The target is a Rad60/SUMO-like domain-containing protein from Brassiceae: MMRSKRCRAPQEKITLKVTNLEDEGKDVYEIGVHVHLERLMLDYCQRRNLDYTTLSFIFNGTFIRPLQTPAQLMMENDDIIDTVMDQGSAGTNEGTA

The starting design is a 90-residue minibinder: SRYYYSVDAGNNRELRVLGMRDGRLVVLLYPKGGKRRKIAATMEENMRRLASVLGISLEELERMTADEFRRFVENPEFMEKHRIRRLAAQ

This is the structural model for those sequences.
């Protein structure tokens, strides 16, 4: 009987929920636990047509920094990231920022 | 700059109060020292709880900017009385 070395699974991934504190919109993301959260944050902004520089992401009561990873923040499946507009970017033509 | 406060909410929970760059307050309810479990608490519920803990009306709290809130709570006697701690800005 052959015991496979399935411990070689290349990456651990978790599912995170990203919510908007001002409405009940939820986006679900799967991300590797060693991947920079900037990828999720940029993807969220692109999907929602939001300016990345005007949005804050909150996990465990603090702001997420772009180069942090789920592992560094001890995130688990189904953990919640809250988003909030931190400046008046309401999707109007406010320029490039 | 950004700043945060932790306000004891009883029952091993705390309210974390965030001042946004645009001057709004955001109030989140957490287990004391822990991550948010998937227990939903609305912003309105959190604001009501904070107002109650601080002994002010919800209407007074809702009118405060982040800077006004900071000035309101940044008093050593007030912070001790209400078990308020300043958290590190990130």

The site lies largely on the target's strands, where Ile58, Phe63 and Val84 form a hydrophobic patch bordered by Asn60, Gly61 and the acidic Asp82 and Asp86. The binder covers the patch with Leu18 and Met20 from its second strand. Its Arg21 meets target Asp86 from the following loop, while Leu28 and Tyr30, on its third strand, rest against target Leu21 and Gly61 respectively. All structures here, and all effects of changes on binding, are computed rather than measured.

The first design combines L18S and M20H, and predicted binding is far weaker than for the start. The binder can no longer be placed reliably on the target. Small, polar serine and polar histidine are probably poor cover for the hydrophobic patch, though their effects cannot be separated. The start remains the current lead.

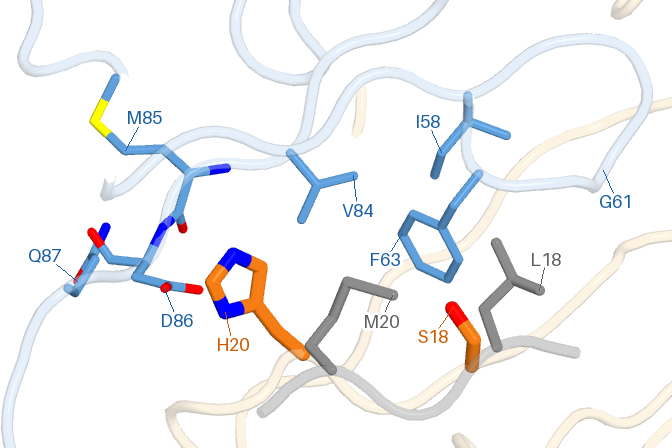
L18S and M20H near target Ile58, Phe63 and Val84, with old side chains gray, new ones orange and target residues blue. Each close-up shows one of several predicted models, with close polar atoms joined by dashes; only those that persist from model to model count as bonds in the text.

Pairing Y4A with R21K also scores far below the start. Binder Tyr4, on the first strand, only grazes the target, whereas Arg21 lies against target Asp86 and hydrogen-bonds to it through its own backbone. The variant yields no dependable model of the complex, so neither change can be singled out.

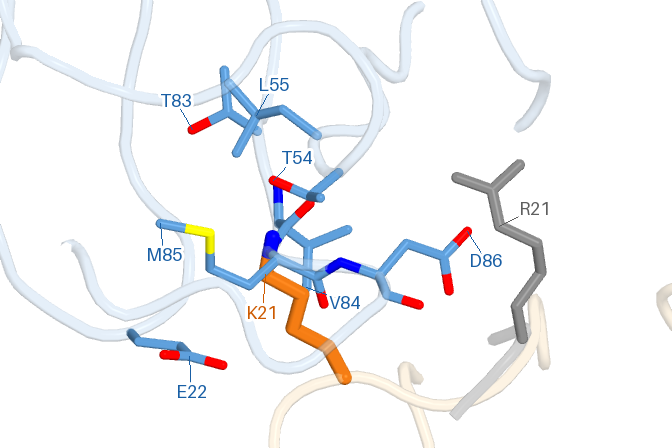
R21K, overlaid on the earlier pose, near target Leu55, Met85 and Asp86.

R2A with M20L is predicted to strengthen binding. Alanine gives up the loop arginine's hydrogen bond to target Ser56, contact with Phe63 and salt bridge with Asp86. Leu20 keeps methionine's contacts with target Phe63, Val84 and Asp86, and binder Leu18 gains Gly61 and Thr62 as partners. The less flexible leucine may fit well enough to offset the losses. This design becomes the current lead.

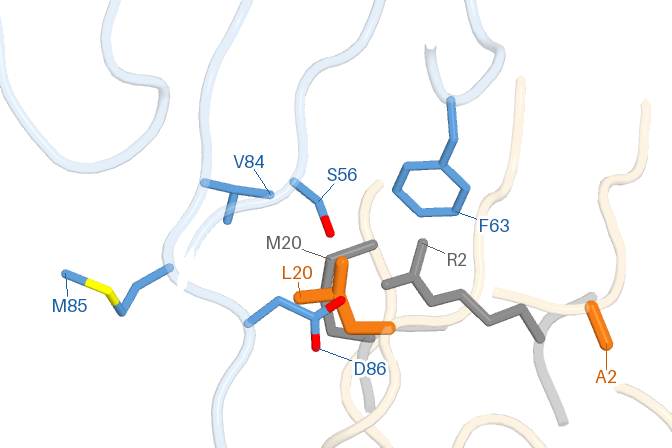
R2A and M20L beside target Ser56, Phe63, Val84 and Asp86.

With Y30A, predicted affinity falls below that of the current lead. Tyrosine lies against target Asn60 and Gly61 and hydrogen-bonds to the Gly61 backbone. Alanine makes no lasting contact, presumably because it is too short to reach.

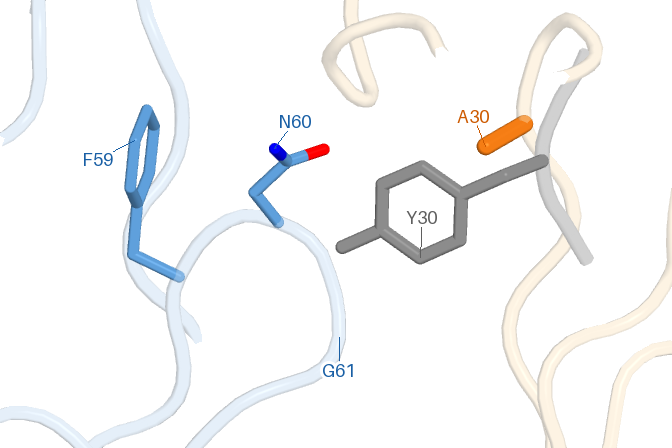
Y30A beside target Phe59, Asn60 and Gly61.

The design carrying R16E and L18M is inferior by the score. On the second strand, Arg16 donates a hydrogen bond to the backbone of target Asn60, which glutamate cannot do. Met18 keeps most of leucine's contacts but loses target Thr62. Either loss could contribute.

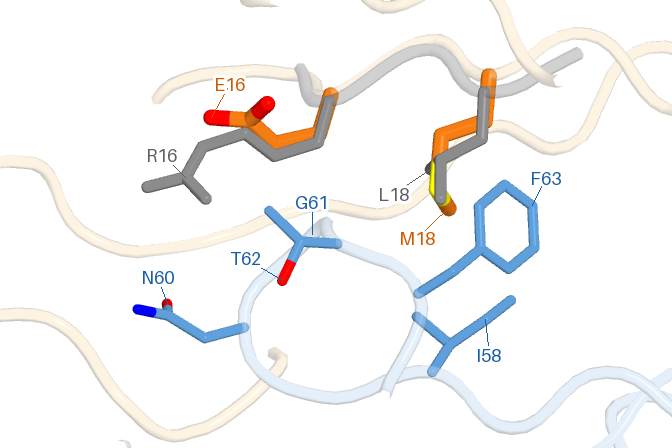
R16E and L18M near target Ile58, Asn60, Thr62 and Phe63.

K38R leaves predicted binding about the same. At this binder loop position, both lysine and arginine touch target Asp82 and form a salt bridge with it, so the chemistry is conserved. The current lead keeps lysine.

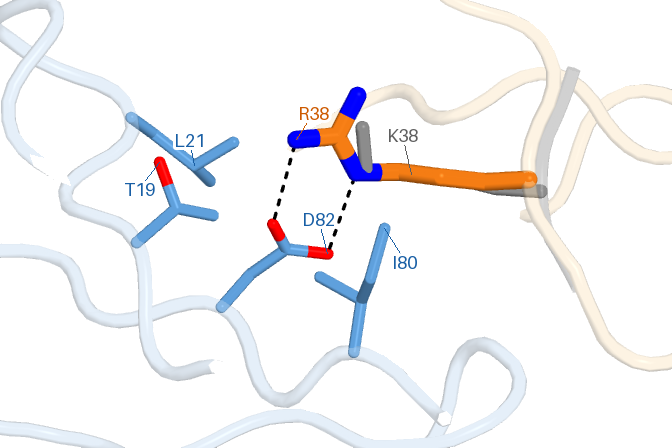
K38R near target Thr19, Leu21, Ile80 and Asp82.

L20Y is predicted to weaken binding. Tyrosine retains leucine's partners and adds a hydrogen bond to target Ser56, but binder Leu18 loses target Ile58, and binder Arg21 loses hydrogen bonds to target Thr53 and Asp86. The bulky ring seems to gain its bond at its neighbors' expense.

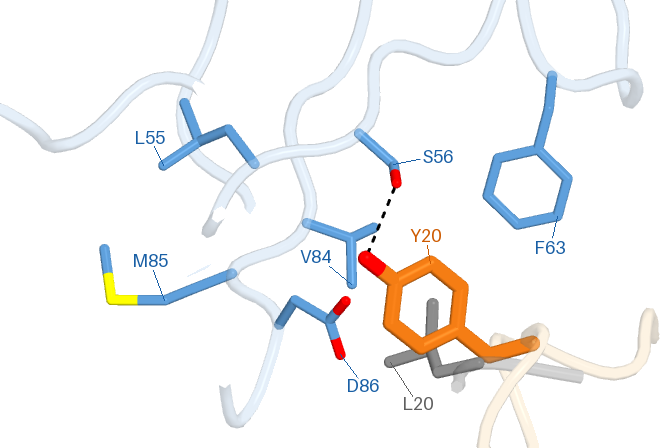
L20Y among target Ser56, Phe63, Val84 and Asp86.

With K38N, predicted affinity rises. Asparagine gives up the salt bridge to target Asp82 and makes no persistent contact itself. Binder Lys35, however, now touches target Asn60, hydrogen-bonds to the Met74 backbone and pairs with Glu76, suggesting that the loop settles more favorably as a whole. K38N joins the current lead.

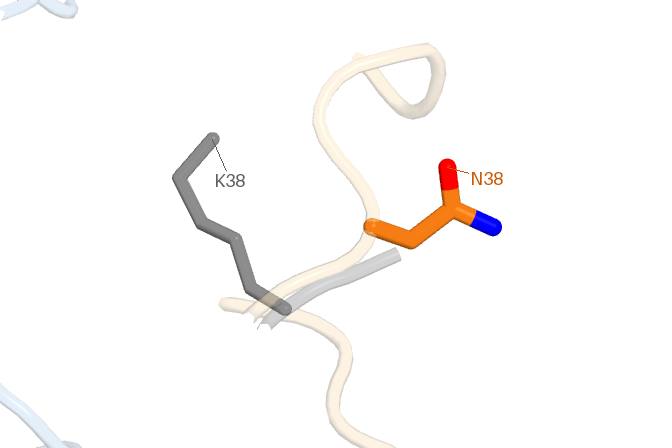
K38N, with the old binder overlaid on the new pose and no target residue close enough to draw.

R21N scores about level with the current lead and is not kept. Asparagine loses the salt bridge to target Asp86 and a hydrogen bond to the Thr53 backbone, but still hydrogen-bonds to Asp86, touches Gly88 and adds a bond to Thr92. A positive charge therefore appears dispensable here.

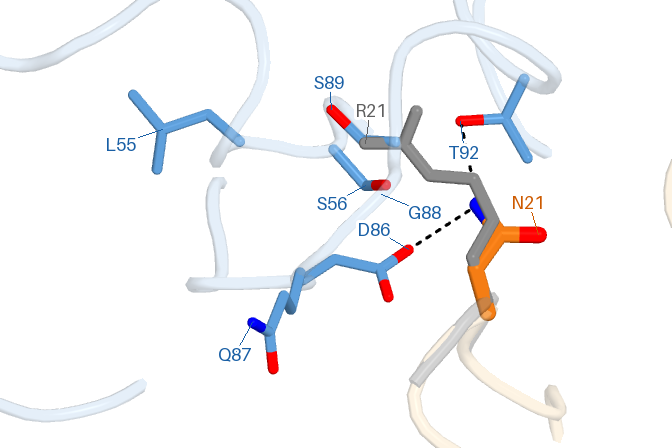
R21N near target Asp86, Gly88 and Thr92.

A2R together with Y4A scores above the current lead. The restored Arg2 again hydrogen-bonds to target Ser56 and lies against Phe63. Ala4 loses target Phe63 but keeps Thr62, which binder Leu87 now also touches. Removing the ring may give arginine more room, although neither change is tested alone. Both are carried forward.

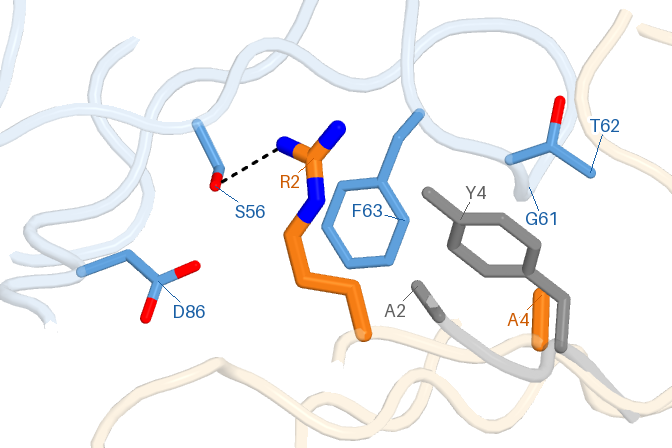
A2R and Y4A near target Ser56, Thr62 and Phe63, with the old binder overlaid on the new pose.

For L28F with N38R, predicted binding is weaker. Phe28 reaches beyond target Leu21 to Ile58 and Asp82, and Arg38 restores the salt bridge to Asp82. Meanwhile, binder Arg16 loses a hydrogen bond to target Asn60, and binder Arg24 its salt bridge to target Glu22. The larger side chains may displace more useful interactions.

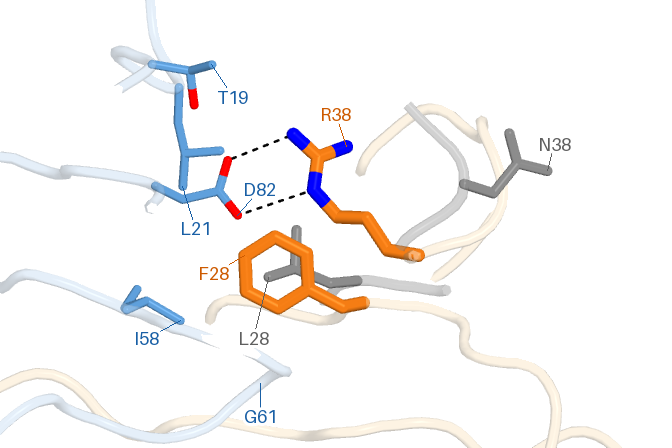
L28F and N38R near target Leu21, Ile58 and Asp82.

Y30F scores below the current lead. The ring still rests on target Asn60 and Gly61, but without the hydroxyl it cannot bond to the Gly61 backbone. Taken with Y30A, this suggests that tyrosine's hydrogen bond matters and that a ring alone is insufficient.

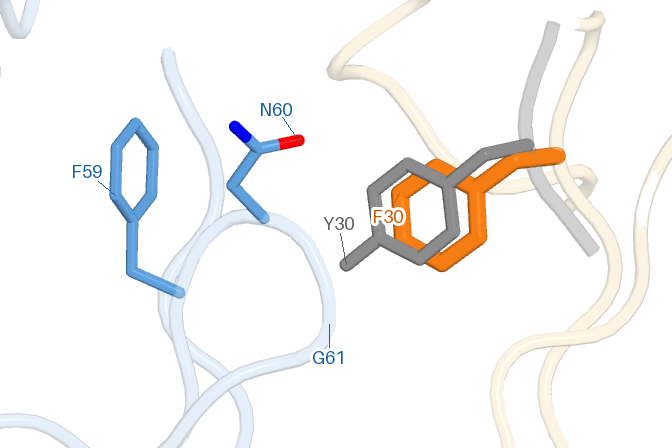
Y30F beside target Phe59, Asn60 and Gly61.

L18N is predicted to weaken binding. Asparagine still touches target Ile58 and Phe63 but loses Gly61 and Thr62. Holding an amide against hydrophobic side chains probably costs it hydrogen bonds to water without supplying replacements.

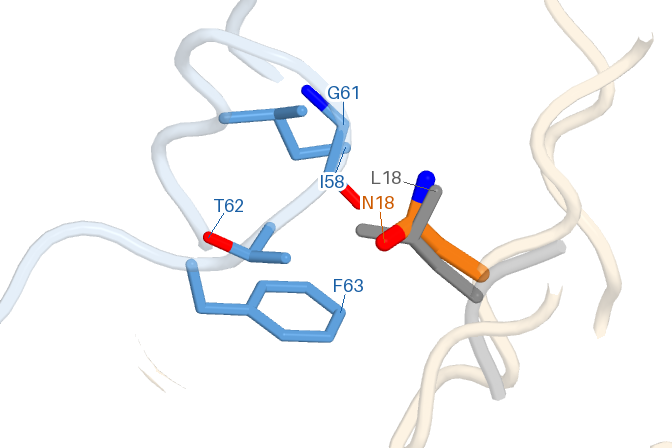
L18N among target Ile58, Gly61, Thr62 and Phe63.

With R21K and L28Y, predicted affinity falls sharply. Lys21 keeps its own backbone bond to target Asp86 but lacks arginine's salt bridge and its bonds to the Leu55 and Asp86 backbones. Tyr28 trades target Leu21 for Ile58. Lysine's single amino group may be unable to reproduce arginine's network, though tyrosine could share the blame.

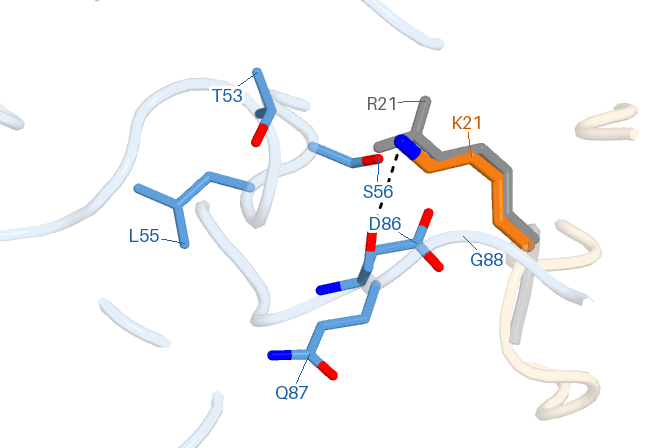
R21K near target Leu55, Asp86 and Gly88.

G19S with L20Q is far inferior by the score. Binder position 19 only brushes target Phe63, whether glycine or serine. Gln20 keeps target Asp86 but loses Phe63 and Val84. Lost hydrophobic packing is a likely cause, although serine might also disturb the strand.

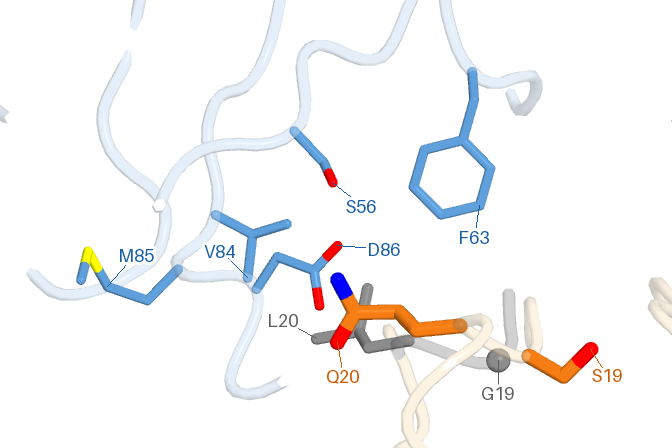
G19S and L20Q near target Phe63, Val84 and Asp86.

Combining L18V and R21K makes predicted binding much weaker. The shorter valine no longer reaches target Ile58 or Thr62, and lysine again lacks arginine's side-chain bonds. Hydrophobic and polar contacts suffer together, so the costs may add.

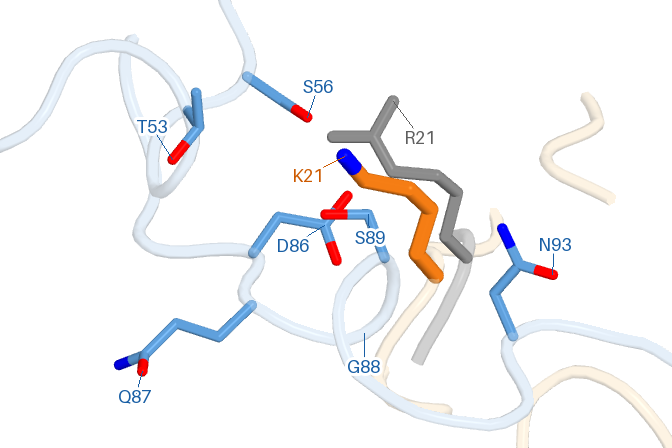
R21K near target Thr53, Asp86 and Gly88.

L20I with D22N scores far below the current lead. Ile20 keeps target Phe63 and Val84 but loses Asp86. In the adjoining loop, Asn22 removes a negative charge close to target Asp86 and gains contact with Gln87, yet binder Arg21 loses its own backbone bond to Asp86. Isoleucine branches nearer the backbone than leucine and may shift this segment, but either change could be responsible.

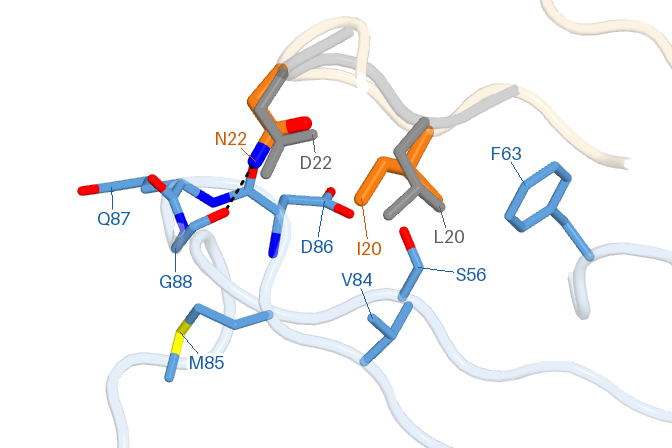
L20I and D22N near target Phe63, Val84, Asp86 and Gln87.

The best design overall carries Y4A, M20L and K38N, with Arg2 restored, and scores far above the start: SRYAYSVDAGNNRELRVLGLRDGRLVVLLYPKGGKRRNIAATMEENMRRLASVLGISLEELERMTADEFRRFVENPEFMEKHRIRRLAAQ

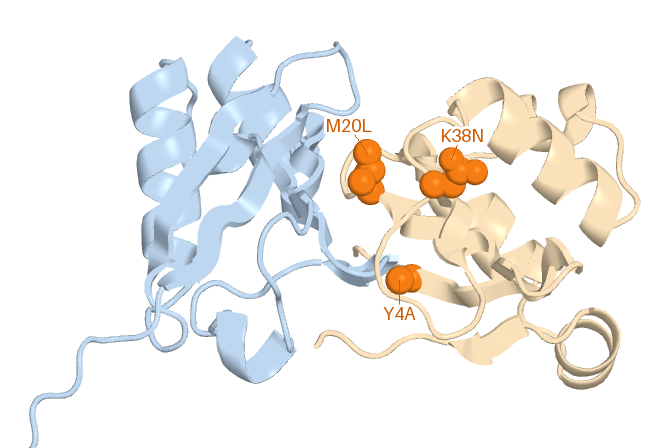
The final complex, with the target pale blue, the binder pale orange and the side chains changed by Y4A, M20L and K38N as orange spheres.

The predictions favor a binder that covers target Ile58, Phe63 and Val84 with leucines at positions 18 and 20. Around this center they favor well-placed hydrogen bonds, notably from binder Tyr30 to the backbone of target Gly61, and from position 21 to target Asp86, where arginine and asparagine serve about equally. The best design also has Arg2 reaching target Ser56, Arg16 at target Asn60, Leu28 on target Leu21, and Lys35 paired with target Glu76 and Asp79. Alanine suits position 4 when Arg2 is present, and neutral asparagine is preferred to lysine at 38.

The predictions disfavor asparagine at 18, tyrosine at 20 and loss of the hydroxyl at 30. Other replacements for the central leucines, glutamate at 16, lysine at 21 and aromatic rings at 28 are also suspect, though each appears only alongside another change. On this surface, an added hydrogen bond or salt bridge seems worth little if it unsettles the contacts around it.